The starting design is a 79-residue minibinder set against a bacterial TIR domain-containing protein, possibly just one domain of it. Every structure and binding effect described here is a computed prediction, however plausible, and none has been measured.

Target sequence: MDSINACFISYRHTGADSQQFVQAFVHELKRQLQLWLPNAPVYFDEKGLKVGDQFNEELAFELCRSACMVMFFLPLHFDINHPYCAREYKAMLELEKQRLGAGVADLQNKGLIFPVVYRGADDLPEEIKTCRHYLNFEHLIHERDFKRRECHQELYALSKQISDRYRALTNAGLIQAEPCKSFKFPDLEAIRPWLEGISPIKAFAMPGH

Starting design: QKKTAEELYEEMYDLMLLYKERAGKEQGKPAESVPSDAFGLKELRLRVLASPDDPAALDELDKEFEAAQKEFEAAYPAQ

Folding the sequences together gives this model.
Amino acid sequence: MDSINACFISYRHTGADSQQFVQAFVHELKRQLQLWLPNAPVYFDEKGLKVGDQFNEELAFELCRSACMVMFFLPLHFDINHPYCAREYKAMLELEKQRLGAGVADLQNKGLIFPVVYRGADDLPEEIKTCRHYLNFEHLIHERDFKRRECHQELYALSKQISDRYRALTNAGLIQAEPCKSFKFPDLEAIRPWLEGISPIKAFAMPGH
Amino acid sequence: QKKTAEELYEEMYDLMLLYKERAGKEQGKPAESVPSDAFGLKELRLRVLASPDDPAALDELDKEFEAAQKEFEAAYPAQ
């Protein structure tokens, strides 16, 4: 049966260190979320289904039926040559606008995208730096034990925020699985001007060849 | 040994974080209040991001990074 996800995990499938960080973080997040939302899944594409037409359909459906997104930011997350994560982010921006535009009082001034930074907080797009509350784990770049007190407190707070979004949105009827069957990621060409505008490398213009 | 853009970016970023930690201790202030643009590391890592699929550019940036590392180690040696 078509349940609503507590959150959608957006991350770039690169580098062994970043993969290990994401996996360890999500493992502990799932544990914490069971305390608040025992029946709401976390969508985490561990197998890397971001190839071909099946990627577009399954991931779009799962994103649409998710209350919010946990986005593991890496500087290459908005790489215009590998735009999968940027399309996921833009899709959730559009869902966020629609859902919050419906006037949910419990969610006034509360976003549906939770950036988590392993490296690159200094290089975050200005849109994220100034308009989002992100979790900065750069001081823990050599740590893999998310049960430590500092990490536990951050993940507990995150899981509570996810639970609050989930309950507010589902109680307001703003997430329904059936309409999500036709949800599509935005076309790359439609988002390209936006993507080029938020890239942290825009200021370093490259000579023509 | 050739580094990927991600590996090179991460090494440059890690050196910047180490700089902030050591300079902060020397100056008696929190690492997060130390400017992150020392030794040209900001420009270097952004240039890596501008050329992620260009091995020749990444090799040149790695050489520039080695020079920045030497300058950093001379100015802020391990204690």
């Amino acid at each position: 049966m078509d349940s609503i996800n507590a959150c959608f995990i957006s991350y770039r499938h690169t580098g062994a260190d970043s993969q290990q960080f994401v996996q360890a973080f999500v493992h502990e997040l799932k544990r914490q979320l069971q305390l608040w939302l025992p029946n709401a899944p976390v969508y985490f594409d561990e197998k890397g289904l971001k190839v071909g037409d099946q990627f577009n359909e399954e991931l779009a459906f799962e994103l649409c039926r998710s209350a919010c997104m946990v986005m593991f930011f890496l500087p290459l997350h908005f790489d215009i040559n590998h735009p999968y994560c940027a399309r996921e982010y833009k899709a959730m921006l559009e869902l966020e606008k629609q859902r919050l535009g419906a006037g949910v009082a419990d969610l006034q001034n509360k976003g549906l995208i939770f950036p988590v930074v392993y490296r690159g907080a200094d290089d975050l797009p200005e849109e994220i730096k100034t308009c989002r509350h992100y979790l900065n784990f750069e001081h823990l770049i050599h740590e893999r034990d998310f049960k430590r007190r500092e990490c536990h407190q951050e993940l507990y707070a995150l899981s509570k925020q996810i639970s609050d979004r989930y309950r507010a949105l589902t109680n307001a009827g703003l997430i329904q699985a059936e309409p999500c069957k036709s949800f599509k990621f935005p076309d790359l060409e439609a988002i390209r001007p936006w993507l080029e505008g938020i890239s942290p490398i825009k200021a370093f213009a490259m000579p023509g060849h | 040994q050739k580094k990927t853009a991600e590996e090179l970016y991460e090494e440059m970023y890690d050196l910047m974080l180490l700089y902030k930690e050591r300079a902060g201790k020397e100056q008696g202030k929190p690492a997060e209040s130390v400017p992150s643009d020392a030794f040209g590391l900001k420009e270097l890592r952004l240039r890596v991001l501008a050329s992620p699929d260009d091995p020749a550019a990444l090799d040149e940036l790695d050489k520039e990074f080695e020079a920045a590392q030497k300058e950093f180690e001379a100015a802020y040696p391990a204690q």

The binder meets the target mainly through two helices. On helix 1, Tyr9 and Tyr13 lie against the target's Pro75 and its loop from Arg119 to Asp123, while Glu10 and Asp14 form salt bridges with Arg119. On helix 2, Lys42 and Arg45 pair with the target's Asp122 and Asp123, and Leu46 and Leu49 cover a nonpolar surface formed by its Pro75, Leu76, Ile201 and Phe204. This design is the first lead, and each candidate is made from the current lead and compared with it.

## Candidate 1: A50L

With A50L, predicted binding is weaker. Ala50, on helix 2, only grazes the target's Ile201, Phe204 and Met206. Leucine might suit such nonpolar neighbours, but the candidate cannot be placed reliably on the target, so crowding is only a possible explanation.

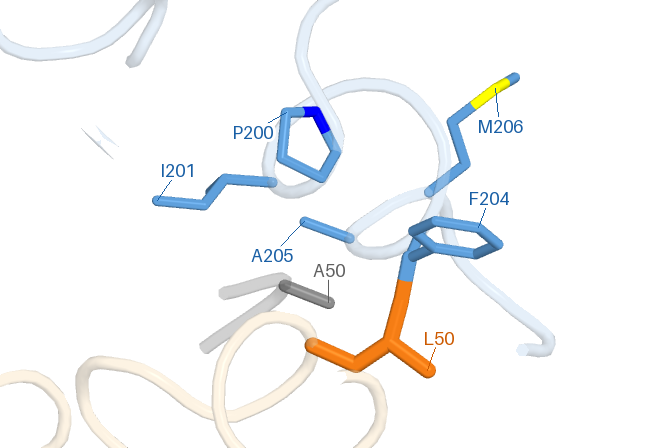
A50L near the target's Ile201, Phe204 and Met206, with the old side chain in gray, the new one in orange and target residues in blue. Dashes in these pictures mark polar contacts in a single prediction; the text follows the consensus of the predictions, so the two can differ.

## Candidate 2: Y9F

Y9F is expected to reduce affinity. The binder's Tyr9 rests its ring on the target's Pro75 and hydrogen bonds to Asp123. Phenylalanine keeps the ring but lacks the hydroxyl, which suggests that the hydrogen bond matters, although no dependable model of the complex emerges.

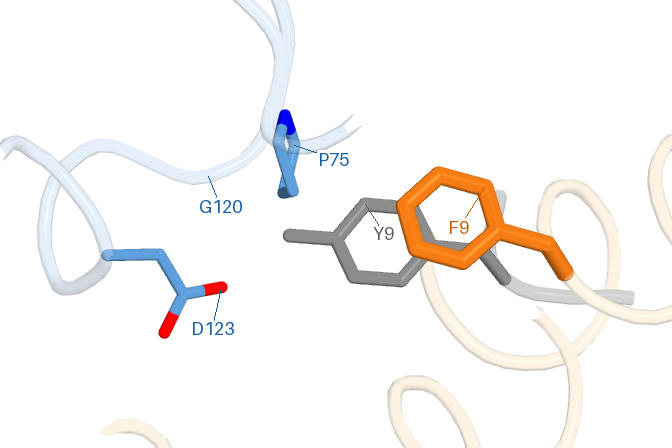
Y9F beside the target's Pro75, Gly120 and Asp123.

## Candidate 3: Y9W

The Y9W candidate is predicted to bind much worse, and its placement is also uncertain. Tryptophan can donate a hydrogen bond, but from a bulkier ring with different geometry. Both replacements plausibly lose tyrosine's ability to reach the target's Pro75 and Asp123 at once.

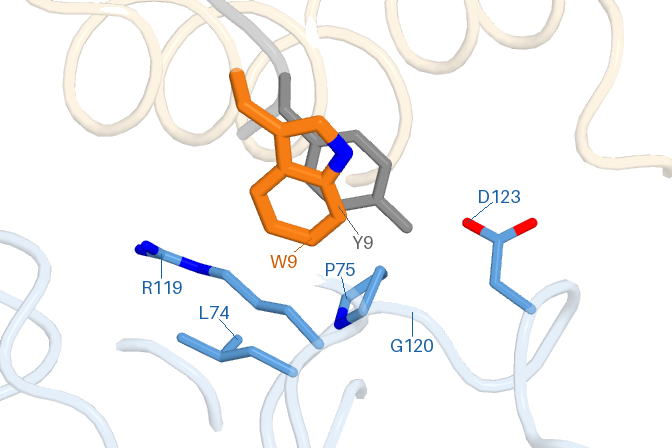
Y9W among the target's Leu74, Pro75, Arg119 and Asp123.

## Candidate 4: D14Q

D14Q is expected to hurt binding. Asp14, on helix 1, forms a salt bridge with the target's Arg119, which neutral glutamine cannot do. Losing that pairing is the likely cause, though the new arrangement is too uncertain to inspect.

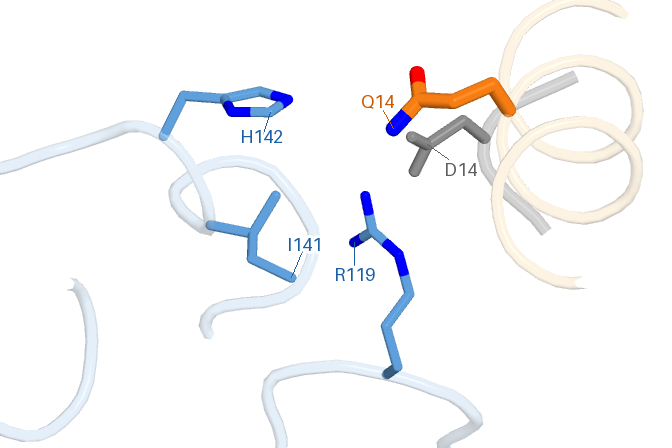
D14Q with the target's Arg119, Ile141 and His142.

## Candidate 5: E6Q

E6Q is expected to enhance affinity greatly, and it becomes the current lead. Glu6, on helix 1, lies against the target's Thr14 and Leu76, while Gln6 lies against Thr14 and Leu74. An uncharged side chain of similar size probably costs less to shield from water on this partly nonpolar surface.

Nearby, the binder's Glu7 now meets the target's Ala16, and Glu10 hydrogen bonds to Ser18. Helix 2 gives up some contacts, including that between its Glu43 and the target's Phe204.

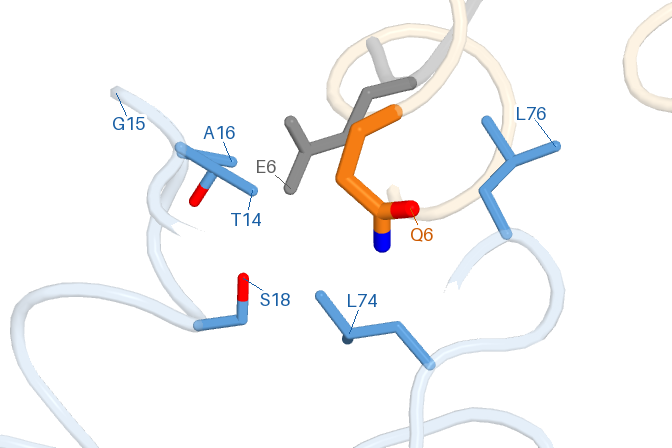
E6Q near the target's Thr14, Leu74 and Leu76.

## Candidate 6: R45Y

Predicted binding is much weaker with R45Y. The binder's Arg45 forms salt bridges with the target's Asp122 and Asp123, whereas tyrosine offers only a hydrogen bond to Asp123. The binder also shifts on the target. This acidic pair appears to need a positive partner.

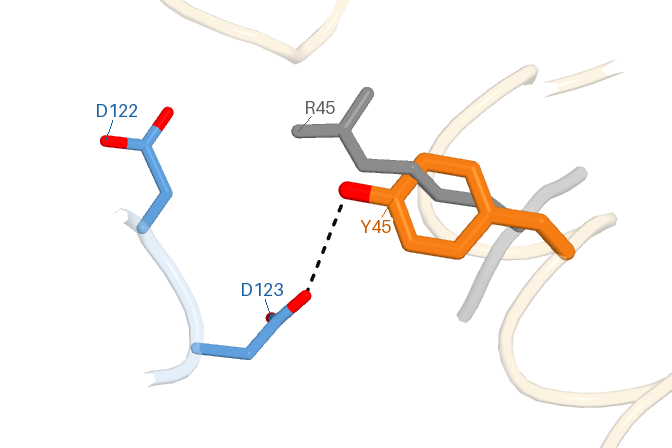
R45Y facing the target's Asp122 and Asp123.

## Candidate 7: E43M

E43M is expected to give a much weaker binder. Glu43, on helix 2, has no lasting contact in the current lead, and methionine adds packing against the target's Phe204. However, the binder's Glu7 and Glu10 lose their contacts with the target's Ala16 and Ser18. Those losses may outweigh the gain, but the local contact does not explain the result.

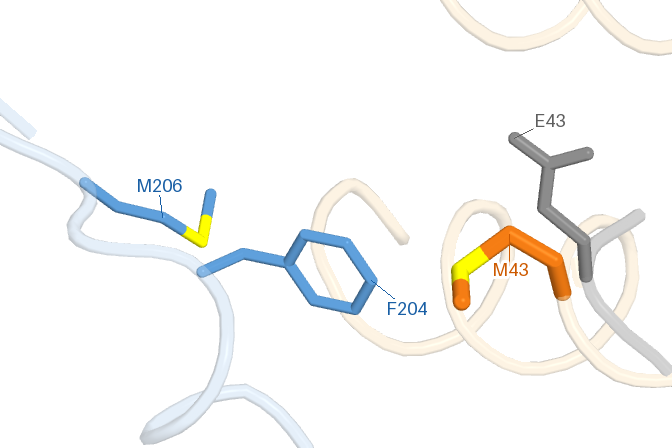
E43M beside the target's Phe204 and Met206.

## Candidate 8: Q6D

Q6D is predicted to bind far worse. Aspartate still touches the target's Thr14 but no longer reaches Leu74, and the binder's Arg45 loses its salt bridge with Asp122. Both acidic residues tried at position 6 trail glutamine, suggesting that negative charge is unwelcome here.

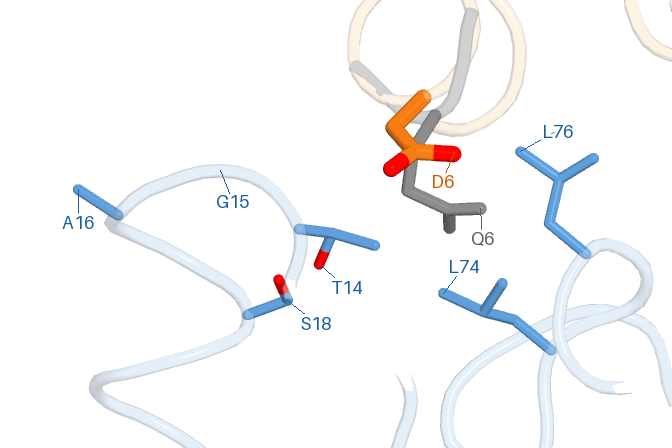
Q6D near the target's Thr14, Ser18 and Leu74.

## Candidate 9: P52L

P52L is expected to reduce affinity sharply. Pro52, in the loop after helix 2, sits against the target's Leu76 and Ile201. Leucine keeps Leu76 but trades Ile201 for the charged Asp79, a poorer match for a nonpolar side chain. Removing proline may also loosen the loop.

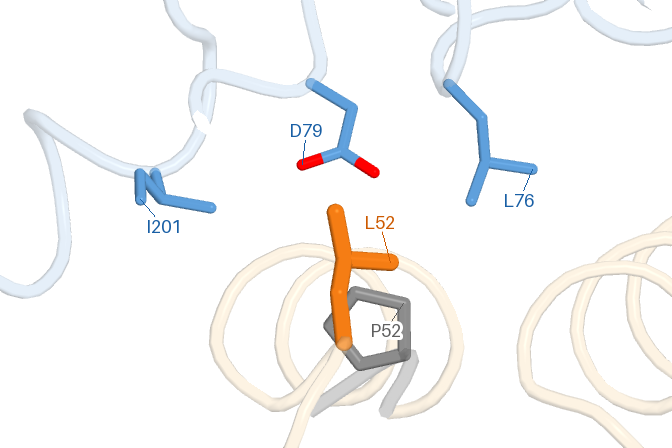
P52L with the target's Leu76, Asp79 and Ile201.

## Candidate 10: Q6V

Q6V leaves predicted binding about the same, and the lead keeps Gln6. Valine touches the target's Thr14 without reaching Leu74, while other contacts are both gained and lost. Since aspartate has the same local contact and fares much worse, being uncharged seems to matter more here than reaching Leu74.

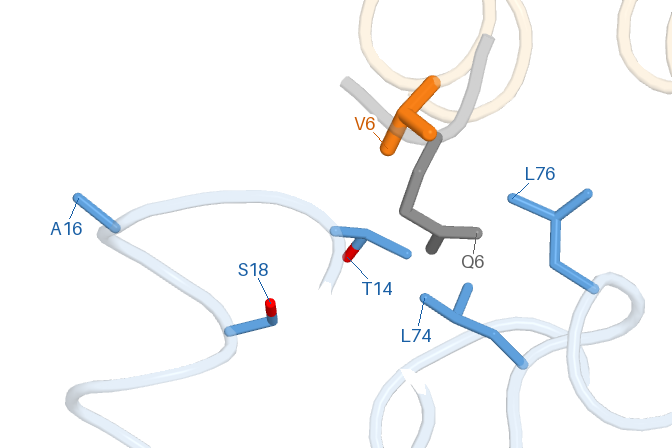
Q6V near the target's Thr14, Leu74 and Leu76.

## Candidate 11: Q6K, E7K, E10R and L17T

Together, Q6K, E7K, E10R and L17T are expected to hurt binding badly. They put three positive charges on helix 1, where the lead meets the target's Thr14 to Ser18, and shorten the leucine that lies against Arg119. Arg10 might relieve repulsion from the target's Asp17, but could itself be repelled by Arg119. The complex cannot be modelled with confidence, and no single substitution can be blamed.

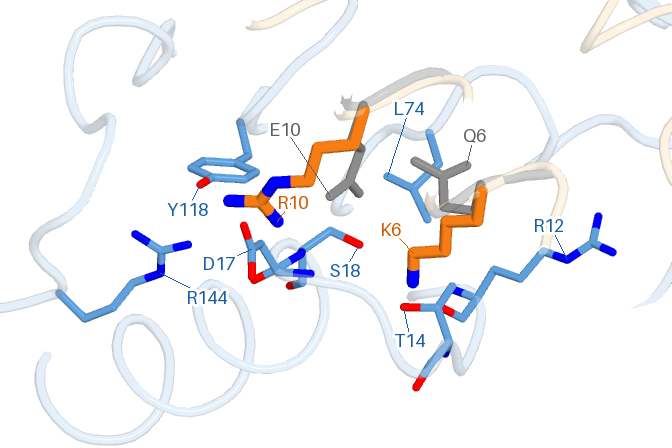
Q6K and E10R laid onto the earlier design's pose, near the target's Thr14, Asp17 and Ser18.

## Candidate 12: Y13I

With Y13I, predicted binding is far weaker. The binder's Tyr13 lies across the target's Arg119, Gly120, Asp122 and Glu138, hydrogen bonding to Glu138 and to the backbone of Ala121 and Asp122. Isoleucine retains only the packing with Arg119. The site evidently favors a long, flat side chain with a polar tip.

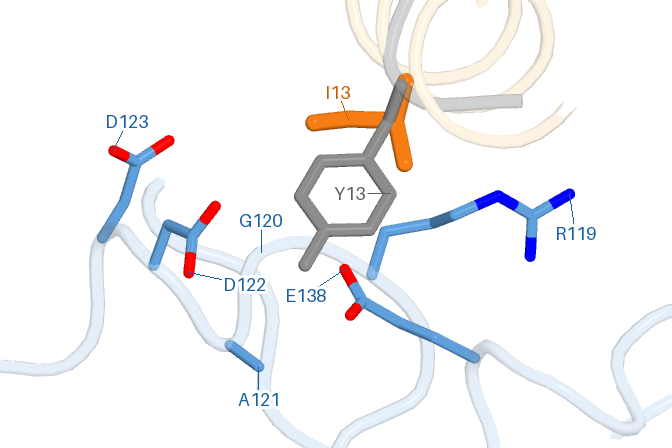
Y13I against the target's Arg119 to Asp123 loop and Glu138.

## Candidate 13: A5V, R45F, L49E and A50V

The candidate carrying A5V, R45F, L49E and A50V is expected to be a much weaker binder, and no reliable placement is found. R45F removes the charge that pairs with the target's Asp122 and Asp123. L49E puts an acid where leucine covered the target's Pro75, Leu76 and Pro200. The valines enlarge alanines that just brush its Leu76 and Ile201. Any of these could contribute.

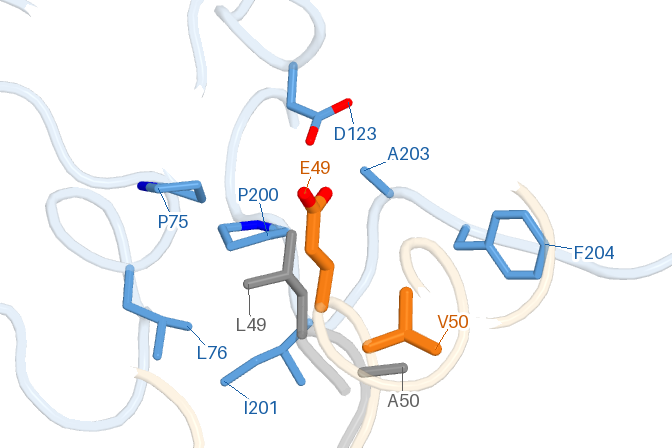
L49E and A50V laid onto the earlier design's pose, near the target's Pro75, Leu76, Pro200 and Ile201.

## Candidate 14: S51Y

S51Y is expected to enhance affinity and joins Gln6 in the current lead. Ser51, in the loop after helix 2, makes no persistent contact, but tyrosine reaches the target's Met206. Aromatic rings pair well with methionine, so this added packing plausibly explains the gain. The binder's Lys42 also regains a hydrogen bond to the backbone of the target's Asp122, though a few packing contacts elsewhere disappear.

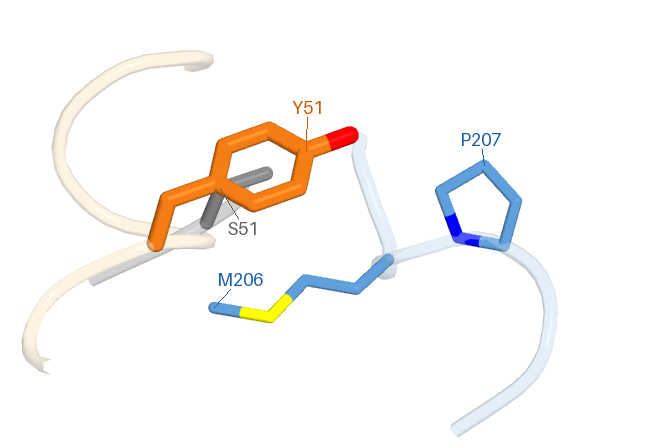
S51Y beside the target's Met206 and Pro207.

## Candidate 15: E26A, D37E, E43P and D62E

Combining E26A, D37E, E43P and D62E makes predicted binding stronger, and all four pass into the current lead. Positions 26 in helix 1, 37 in a loop and 62 in helix 3 make no consistent contact before or after. Pro43 gives up the packing on the target's Phe204 that Glu43 had regained. The contacts do not account for the gain, and no one substitution can be credited.

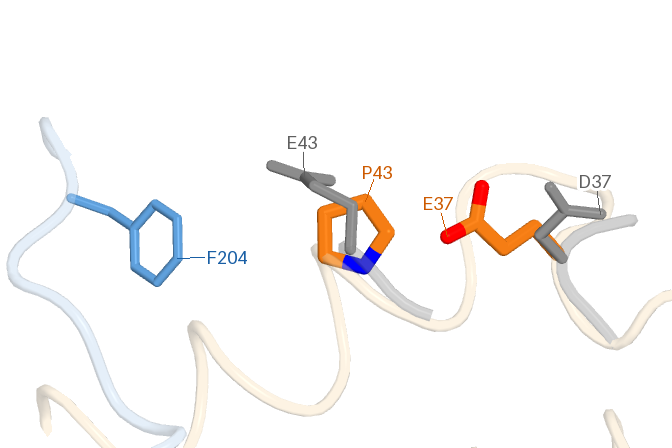
E43P and D37E, shown with the target's Phe204.

## Candidate 16: E7T, E10R, K42Y and E64I

The set E7T, E10R, K42Y and E64I is predicted to bind much worse, with no trustworthy bound structure. K42Y removes the charge behind salt bridges to the target's Asp122 and Asp123. E7T and E10R alter the residues meeting its Ala16 and Ser18, while position 64 has no regular contact. The lost lysine is a reasonable suspect, but its effect is not isolated.

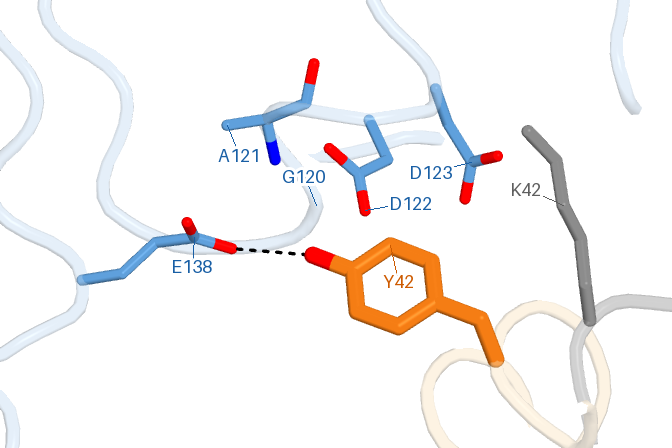
K42Y facing the target's Asp122 and Asp123.

## Candidate 17: Y9F, E10A, Y51R and E64Y

Y9F, E10A, Y51R and E64Y together are expected to reduce affinity greatly, and the binder's position is again unresolved. Phe9 and Ala10 lack the groups that hydrogen bond to the target's Asp123 and Ser18. Y51R replaces a residue that, in the current lead, rests on the target's Met206 and hydrogen bonds to the Phe204 backbone. Y9F was unfavorable alone, but the shares of the others are unknown.

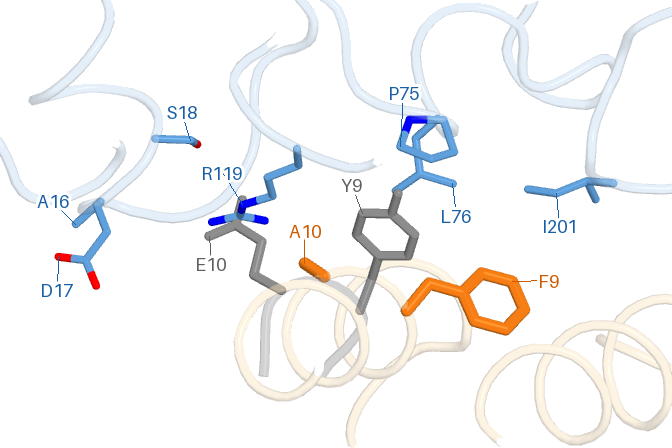
Y9F and E10A near the target's Asp17, Ser18, Pro75 and Arg119.

## The final design and what the target favors

Candidate 15 is the best design overall, carrying E6Q, E26A, D37E, E43P, S51Y and D62E. It is predicted to bind far better than the starting design, and its interface is modelled with confidence.

Final design: QKKTAQELYEEMYDLMLLYKERAGKAQGKPAESVPSEAFGLKPLRLRVLAYPDDPAALDELEKEFEAAQKEFEAAYPAQ

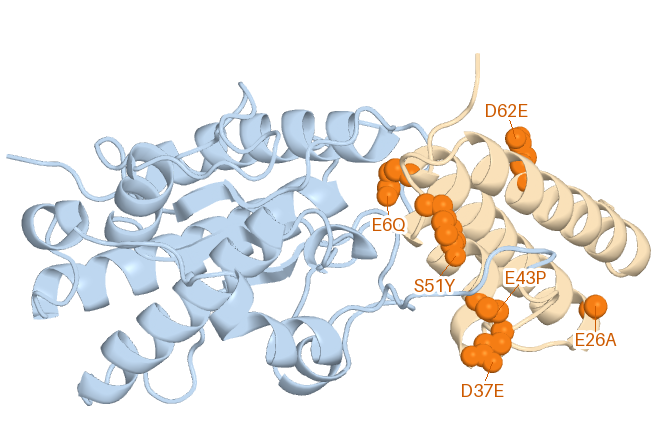
The final complex, with the target in pale blue, the binder in pale orange and side chains that differ from the start as orange spheres.

The predictions favor a binder that matches the target's Arg119 to Asp123 loop in both shape and charge. Tyrosines at binder positions 9 and 13 supply packing and hydrogen bonds, Asp14 pairs with the target's Arg119, and Lys42 and Arg45 pair with its two aspartates. Single substitutions support positions 9, 13, 14 and 45, while the case for Lys42 rests on its contacts and one combined candidate.

Around this core, the predictions favor uncharged glutamine or valine at binder position 6, tyrosine at 51 to reach the target's Met206, and proline at 52. Leucines at 46 and 49 cover the target's nonpolar surface around Pro75, though neither was varied alone.

The changes to avoid, by these predictions, are an acid at position 6, replacement of the core tyrosines and removal of the charges at 14 or 45. Extra nonpolar bulk is no general remedy: methionine at 43 and leucine at 50 or 52 are each expected to weaken binding.